# Tuning a helical minibinder against a YEATS domain

The starting design was a helical minibinder of 73 residues, modelled against the strands and loops of a YEATS domain-containing protein from Rotaria.

Target: MSTLTLESRTPIVIIKPILYGNTAKHFGSKRDSDGHTHKWTLYVRSFNNDDMSNYINRIQFRLHETYPNNIRVINQPPFEIEETGWGEFETQIIIFFSDPNEKPVIIYYHLKLFSNDPEVVSGKKPLVNEYYDELLNLIVIFQLP

Starting binder: GMSAEELVERMEEAAERLRRTGDIEFKREFIALLQEFLDKGYPREMSEAELRALIDRYKDAKRSRRRRERQAQ

Predicted complex (target, then binder):
């Protein structure tokens, strides 16, 4: 091996399966102080339980404008927001990658509080509303020719 | 097996069908084709710009699907 060039670069794509959604549970009654009826958790999780901080810099959760500081930024796992509320609304989840050249992912997620499942309605078990997706990250590595 | 060129063509077709229909089956097809492309080492044969353009077409196709789902609710 007589020559090594640092410009010998190989692009690769890493596929990272994720889950996103929310859990919710009814208090059992309406809270007098603010009219809230549910506790909920909005999240992004690794499908494989890997360490998402290896490829995600931060996740921004945009909540309904009536929430104080409605743009919530989580800088390390677990990437989740716990809140209370009384209504369903559209959220925006923006995933910013550790590589600043990688385009952020924008997910429009509709928060789910209400269900027709009698056990969820009665409060016997929490509501879970969850979707599967894959994050695609392009990276470049040096390879010796 | 399929060549790098054939896999890229199929991936672009799957992304376009995903954009037009919103059918999740085309998302799964794109990912399966991409996995084969990666397993065969084919990114070595492709410029970074070309690969990024392919990935971005898929990402854009997914955004159109998500927008359609939002409107349906």
């Amino acid at each position: 091996m007589s020559t090594l060039t640092l410009e010998s670069r190989t692009p690769i794509v890493i596929i990272k399966p994720i889950l996103y959604g929310n859990t919710a549970k009814h208090f059992g009654s309406k809270r007098d102080s603010d009219g809230h009826t549910h506790k909920w958790t909005l999240y992004v999780r690794s499908f494989n339980n890997d360490d998402m901080s290896n490829y995600i810099n931060r996740i921004q959760f945009r909540l309904h404008e009536t929430y104080p500081n409605n743009i919530r930024v989580i800088n390390q796992p677990p990437f989740e927001i716990e809140e209370t509320g009384w209504g369903e609304f559209e959220t925006q989840i923006i995933i910013f990658f550790s590589d600043p050249n990688e385009k952020p992912v924008i997910i429009y997620y509709h928060l789910k509080l209400f269900s027709n499942d009698p056990e969820v309605v009665s409060g016997k078990k929490p509501l879970v509303n969850e979707y599967y997706d894959e994050l695609l990250n392009l990276i470049v590595i040096f390879q010796l020719p | 097996g399929m060549s790098a060129e054939e896999l890229v063509e199929r991936m672009e077709e799957a992304a376009e069908r995903l954009r037009r229909t919103g059918d999740i089956e085309f998302k799964r097809e794109f990912i399966a084709l991409l996995q084969e492309f990666l397993d065969k080492g084919y990114p070595r044969e492709m410029s970074e710009a070309e690969l990024r353009a392919l990935i971005d077409r898929y990402k854009d196709a997914k955004r159109s699907r998500r927008r359609r789902e939002r409107q349906a609710q």

The binder's second and third helices formed most of the interface. Its Ile31, Leu34, Leu38, Leu51, Ile55 and Tyr58 covered a hydrophobic patch made of target Pro11, Val13, Ile15, Leu136 and Leu138. Beside this patch, binder Lys27 and Lys62 paired with target Asp133, while binder Arg52 and Lys59 paired with target Glu102. In the tail, Arg70 reached the target's Glu90 and Tyr108.

Every structure and binding effect described here was predicted by computation, and none was measured. A script chose the binder mutations, making each design from the best so far, the incumbent, and comparing it with that incumbent.

## 1. Leu51

Aspartate in place of Leu51 was strongly disfavored by the calculation. The leucine had nestled among target Pro11, Val13 and Leu138, and the variant could not be placed reliably. Burying a carboxylate among nonpolar groups costs it its water and offers no partner in return, which likely explains the result.

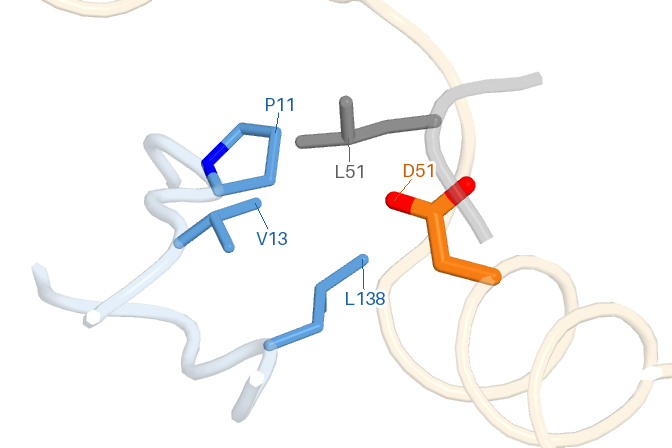
Aspartate in place of Leu51, laid onto the earlier pose by target Pro11, Val13 and Leu138, with the old side chain gray, the new orange and the target blue. The close-ups each come from a single predicted structure, whose polar contacts are dashed; some don't hold up in repeat predictions, and the text doesn't count them.

## 2. Arg52 and Lys59

With leucine in place of Arg52 and tryptophan in place of Lys59, the design scored far below the incumbent. Both original residues had formed salt bridges with target Glu102 and hydrogen bonds to the target backbone. No dependable pose emerged, perhaps because both positive charges had left that acidic site at once.

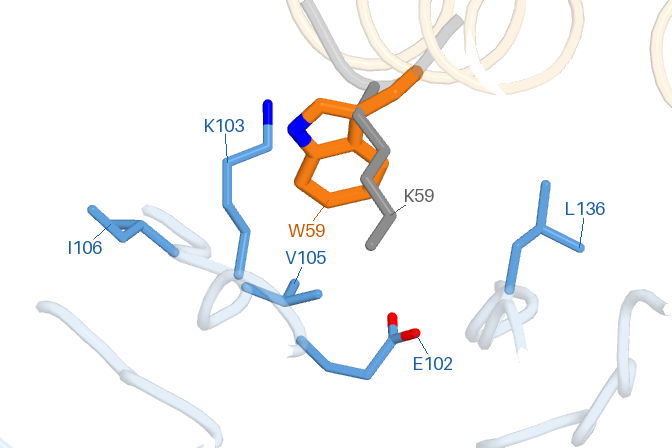
Tryptophan in place of Lys59, near target Glu102, Val105 and Leu136.

## 3. Arg70

Isoleucine in place of Arg70 left predicted binding about the same. The arginine had touched target Tyr108 and paired with Glu90, whereas the isoleucine found no lasting partner. That peripheral salt bridge was apparently dispensable, and the starting design remained the incumbent.

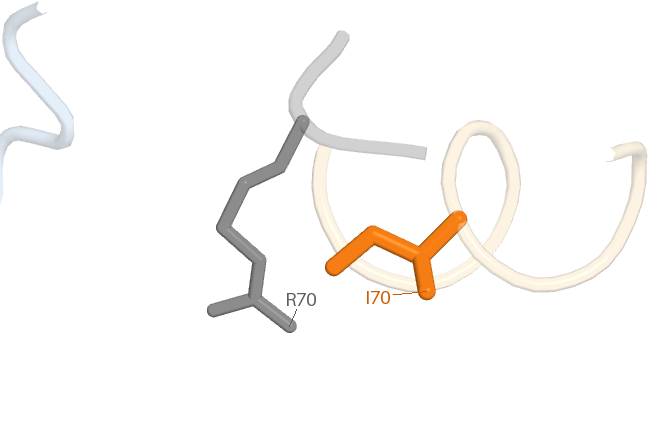
Isoleucine in place of Arg70, with the old binder laid onto the new pose and no target residue close enough to draw.

## 4. Asp56 and Gln73

Methionine in place of Asp56, together with leucine in place of Gln73, was predicted to destabilize the complex. Leu73 settled against target His110, but Met56 lost the aspartate's faint contact with target Lys103, and binder Asp60 lost its salt bridge to that lysine. The new contact at the tip may not have repaid these losses.

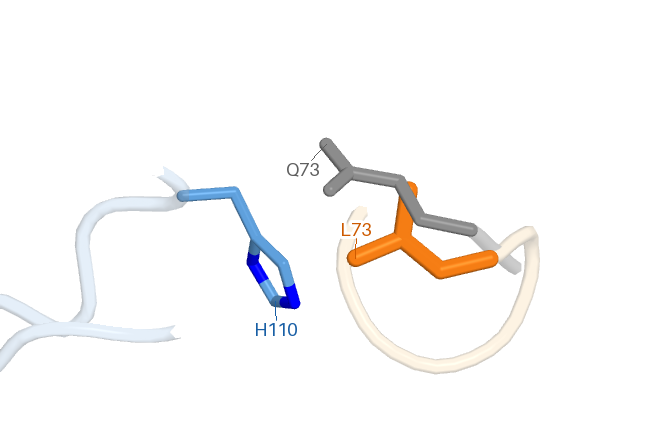
Leucine in place of Gln73, beside target His110.

## 5. Glu48 and Leu51

A design carrying valine in place of Glu48 and phenylalanine in place of Leu51 was predicted to bind more weakly. Both kept the old contacts, with Val48 adding target Pro11 and Phe51 adding target Ile12. Binder Leu38, however, left target Ile15. The larger ring may have disturbed the fit, though neither mutation was tried alone.

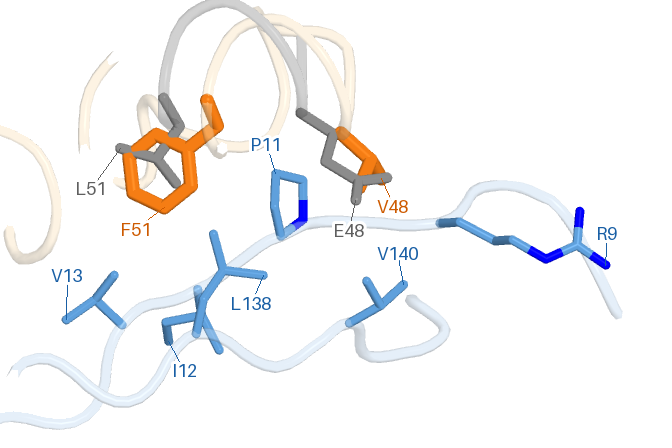
Phenylalanine in place of Leu51 and valine in place of Glu48, by target Pro11, Ile12, Val13 and Val140.

## 6. Lys27 and Ile31

The calculation disfavored methionine in place of Lys27 combined with leucine in place of Ile31. Uncharged Met27 only grazed target Asp133, where the lysine had made a salt bridge. Leu31 kept target Glu134 but lost Leu136, as binder Leu34 also did. Both polar pairing and hydrophobic cover had thinned, and either could have mattered.

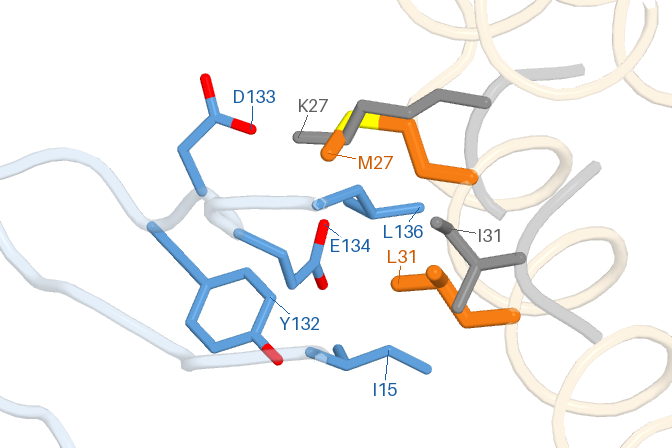
Leucine in place of Ile31 and methionine in place of Lys27, near target Asp133, Glu134 and Leu136.

## 7. Phe30

Isoleucine in place of Phe30 scored far below the incumbent. The phenylalanine had merely brushed target Leu136, yet the variant had no trustworthy pose. So light a contact does not explain this; the ring may have been bracing the binder's own helices.

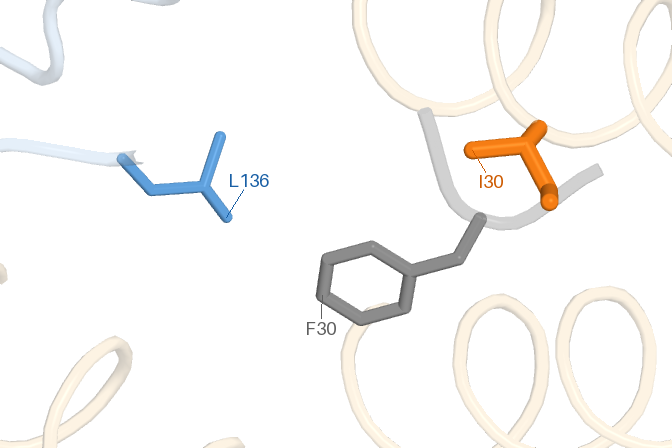
Isoleucine in place of Phe30, laid onto the earlier pose near target Leu136.

## 8. Glu48 and Lys59

Lysine in place of Glu48 and arginine in place of Lys59 scored level with the incumbent and were not kept. Lys48 added a salt bridge to target Asp99 and contact with Leu138. Arg59 preserved the lysine's links to target Glu102 and the Leu136 backbone. Binder Arg52 lost its hydrogen bond to target Asn101, possibly offsetting the gains.

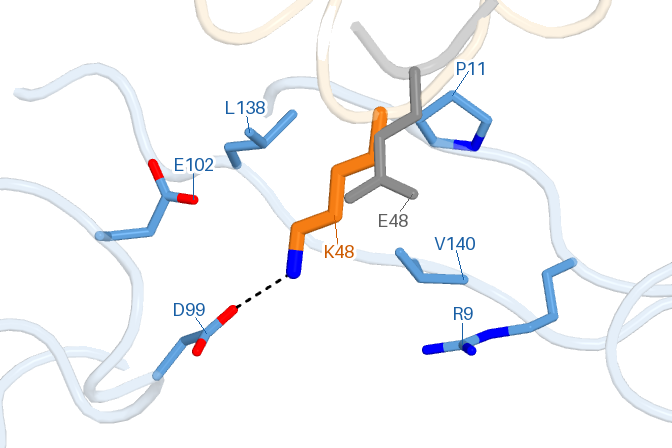
Lysine in place of Glu48, near target Asp99, Leu138 and Val140.

## 9. Lys27

Serine in place of Lys27 was neither favored nor disfavored by the calculation. Its hydroxyl bonded to target Glu134, replacing the salt bridge to Asp133, and binder Tyr58 and Lys62 also formed new polar links to Glu134. Some hydrophobic contacts slipped, and the exchange seemed to balance out. The starting design stayed on.

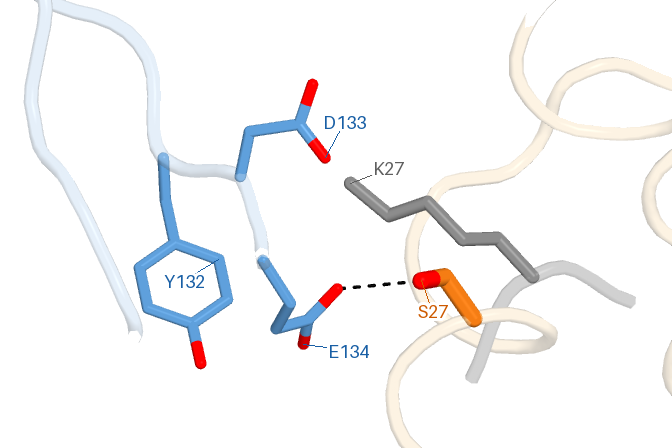
Serine in place of Lys27, beside target Asp133 and Glu134.

## 10. Arg66 and Arg70

With isoleucine in place of Arg66 and valine in place of Arg70, the binder was predicted to bind much more tightly, and it became the incumbent. Arg66 had only skimmed target Tyr20, and neither new residue held a consistent contact.

The gains appeared elsewhere. Binder Arg65 took over the salt bridge to target Glu90, and Lys27 added one to target Glu134. Binder Arg63 met target Ile106 and no longer crowded the like charge of Lys103. Removing charge from the arginine-rich tail may have let it settle differently, although neither mutation was isolated.

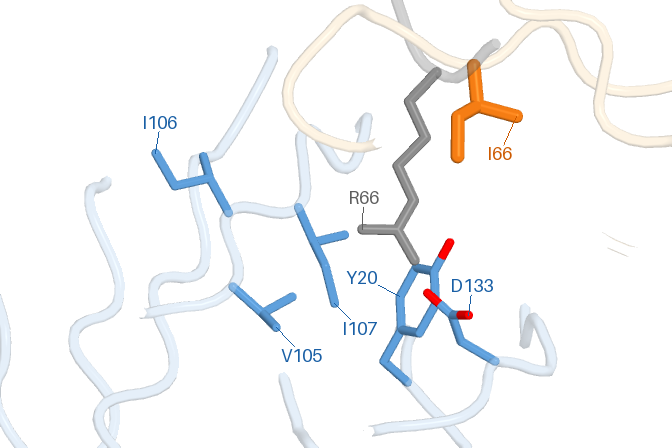
Isoleucine in place of Arg66, near target Tyr20, Ile106 and Ile107.

## 11. Lys27 and Lys59

Arginine in place of Lys27, paired with asparagine in place of Lys59, scored above the incumbent and replaced it. Arg27 kept the salt bridges to target Asp133 and Glu134, and also leaned against Tyr132 and bonded to its backbone, as a broad guanidinium group can. Asn59 gave up target Glu102 but retained the Leu136 backbone bond and fitted against Val105. Either mutation, or both, could have supplied the gain.

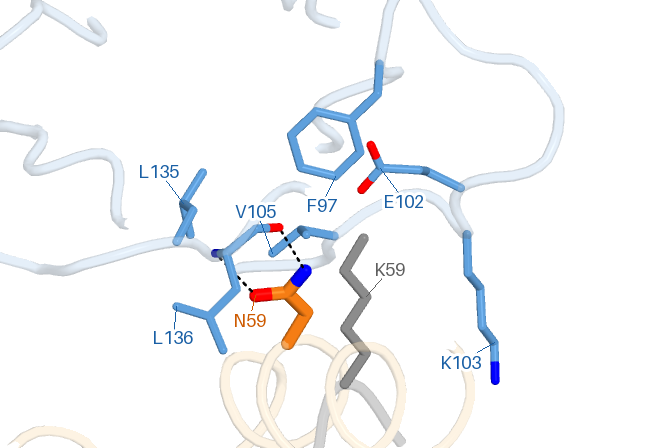
Asparagine in place of Lys59, near target Glu102, Val105 and Leu136.

## 12. Glu69

Lysine in place of Glu69 made no appreciable difference to predicted binding and was not carried forward. The glutamate had no regular target partner, and the lysine only just reached target Tyr131. This tail position was probably too exposed for its charge to matter.

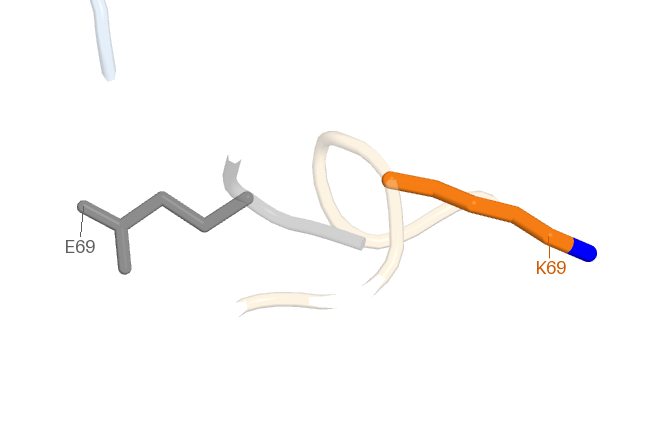
Lysine in place of Glu69, with the old binder laid onto the new pose and no target residue within drawing range.

## 13. Lys62 and Arg65

Asparagine in place of Lys62 and lysine in place of Arg65 were predicted to destabilize the complex severely. Lys62 had stretched along target Val105 and Leu135, pairing with Asp133 and bonding to the Glu134 backbone. The shorter asparagine scarcely reached Asp133. Lys65, though still positive, lost target Glu90 and Tyr108, and the pose shifted. Length and shape seemed to matter alongside charge.

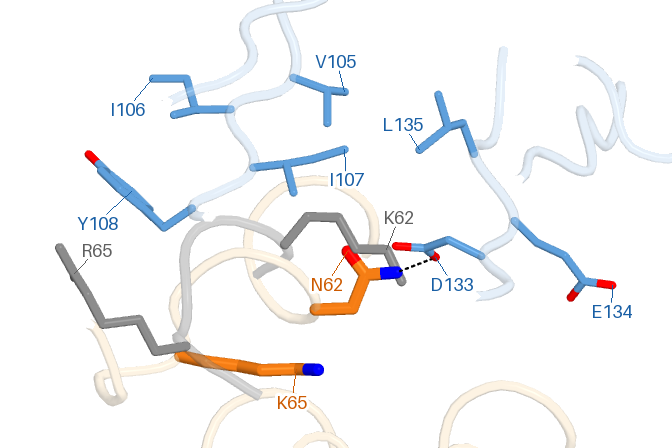
Asparagine in place of Lys62 and lysine in place of Arg65, near target Val105, Tyr108, Asp133 and Glu134.

## 14. Ile31 and Asn59

The calculation strongly disfavored asparagine in place of Ile31 together with isoleucine in place of Asn59. Ile31 had rested against target Ile15, and Asn59 had bonded to the target's Leu136 backbone. The variant's placement was uncertain. Plausibly both changes mismatched their surroundings, putting an amide on a greasy surface and a hydrocarbon where a hydrogen bond had been.

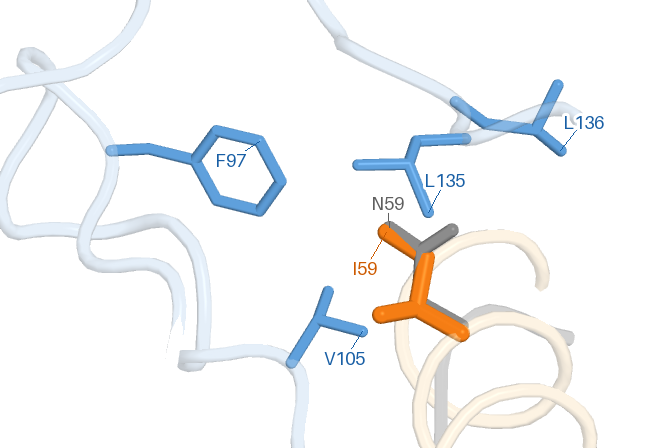
Isoleucine in place of Asn59, laid onto the earlier pose near target Val105 and Leu136.

## 15. Arg63

Alanine in place of Arg63 was predicted to stabilize the complex, making this design the incumbent. The hydrogen bond between this residue's backbone and that of target Ile106 survived, since it needed no side chain. Alanine still touched Ile106 and added target Tyr108. Its small methyl group probably allowed a snugger approach to the strand.

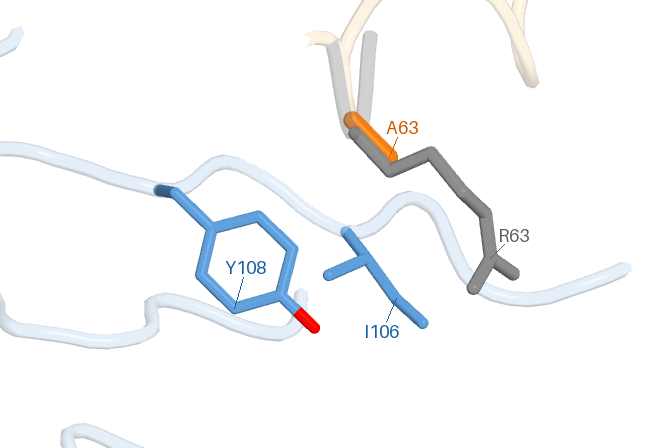
Alanine in place of Arg63, against target Ile106 and Tyr108.

## 16. Met46 and Arg65

With tyrosine in place of Met46 and isoleucine in place of Arg65, predicted binding was much weaker. The backbone hydrogen bond from position 46 to target Arg9 disappeared, and the tyrosine hardly met target Pro11. Ile65 lost target Glu90 and Tyr108, while binder Asn59 lost its Leu136 bond. As in design 13, this hinted at a role for Arg65 without isolating it.

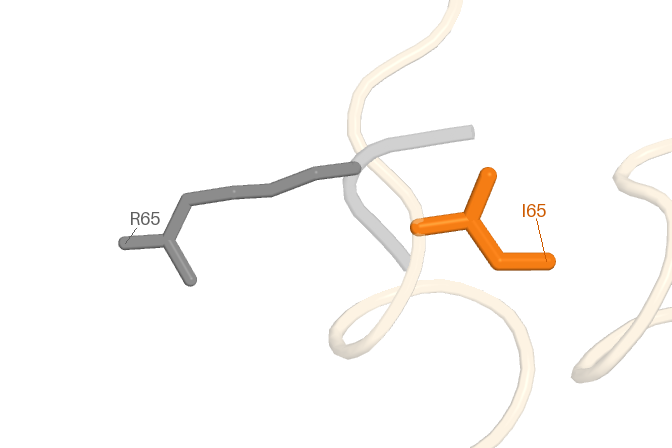
Isoleucine in place of Arg65, with the old binder laid onto the new pose and no target residue near enough to show.

## 17. Ile24

Tryptophan in place of Ile24 scored far below the incumbent. The isoleucine had made no persistent target contact, and the tryptophan only glanced off target Asp133. The pose moved, and binder Arg27 lost its bonds to Asp133 and the Tyr132 backbone. The bulky indole may have crowded this polar edge.

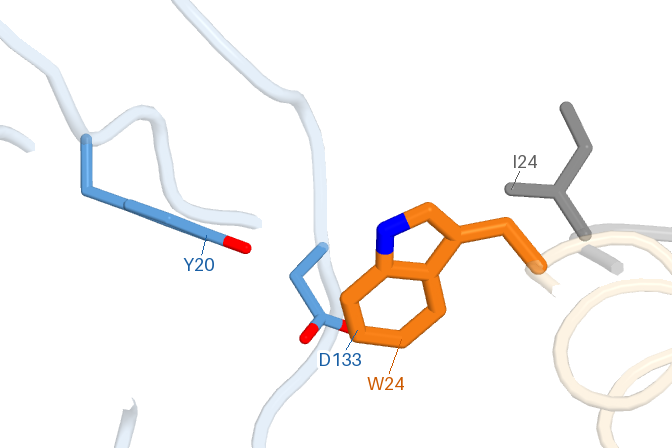
Tryptophan in place of Ile24, near target Tyr20 and Asp133.

## 18. Ile24 and Asn59

Tryptophan in place of Ile24, now with arginine in place of Asn59, was disfavored by the calculation. Arg59 kept the target Leu136 bond and paired with Glu102, which binder Arg52 gave up. Trp24 found no stable partner, and the pose again shifted. The setback was smaller than with tryptophan alone, so the arginine may have partly compensated.

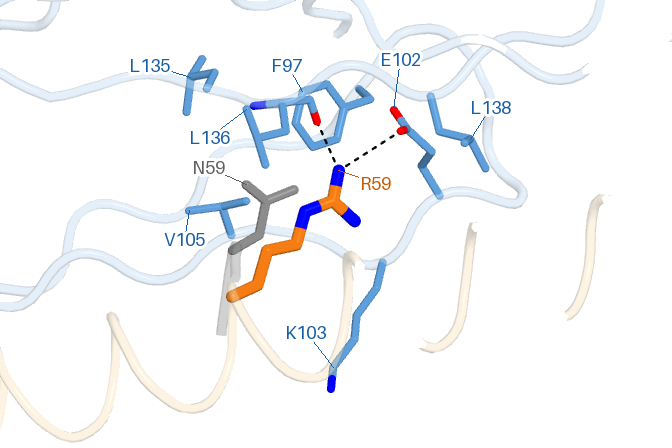
Arginine in place of Asn59, near target Glu102, Val105 and Leu136.

## 19. Ile24 and Ile66

Combining tryptophan in place of Ile24 with arginine in place of Ile66 gave a design predicted to bind more weakly. Trp24 lay against target Asp133, and binder Arg27 again lost its Asp133 and Tyr132 bonds in a shifted pose. Arg66 lightly touched target Tyr20 and Tyr108. This setback was also smaller than with tryptophan alone, for reasons the contacts left unclear.

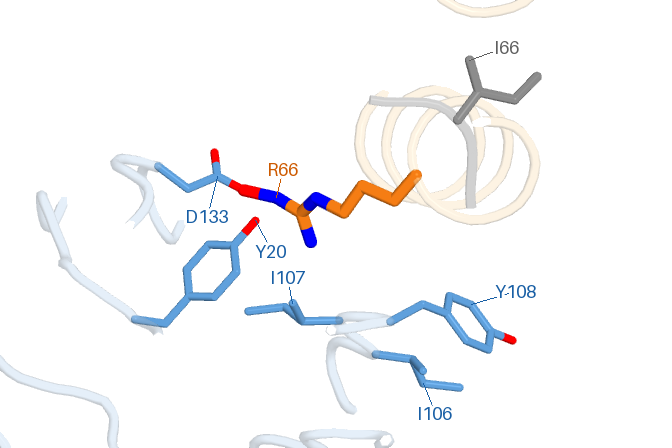
Arginine in place of Ile66, near target Tyr20 and Tyr108.

## The final design

Design 15 was the best overall, scoring far above the start with a confidently predicted interface. It carried Arg27, Asn59, Ala63, Ile66 and Val70.

Final binder: GMSAEELVERMEEAAERLRRTGDIEFRREFIALLQEFLDKGYPREMSEAELRALIDRYNDAKASRIRREVQAQ

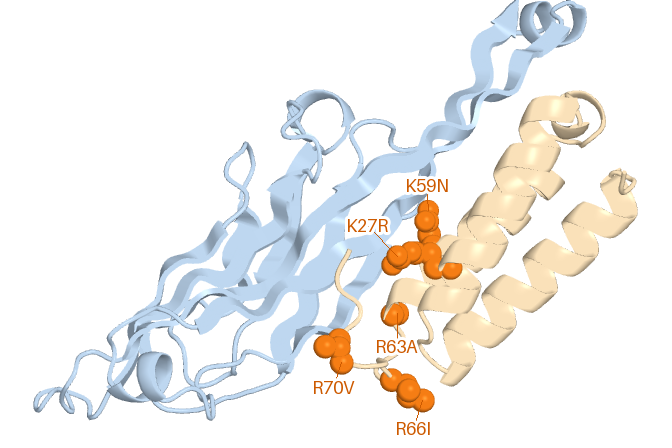
The final complex, with the target pale blue, the binder pale orange and side chains that differ from the start as orange spheres.

## What this target wants

The predictions favor hydrophobic cover over target Pro11, Val13, Leu136 and Leu138, supplied by binder Phe30, Leu34, Leu38, Leu51, Ile55 and Tyr58. Around it, they favor long, positive side chains: Arg27 and Lys62 at the target's Asp133–Glu134 edge, Arg52 at Glu102, and Arg65 at Glu90. Much of that support came from paired mutations, and serine was tolerated at position 27.

Binder position 59 appears to suit a polar side chain that can bond to the target's Leu136 backbone, and position 63 a small one beside target Ile106 and Tyr108. The tail scored much better with isoleucine at 66 and valine at 70 together, though neither gripped the target.

The calculations argue against a negative charge at binder position 51, isoleucine in place of Phe30, and a bulky tryptophan at 24. They also caution against adding hydrophobic contacts at the expense of established salt bridges and backbone hydrogen bonds.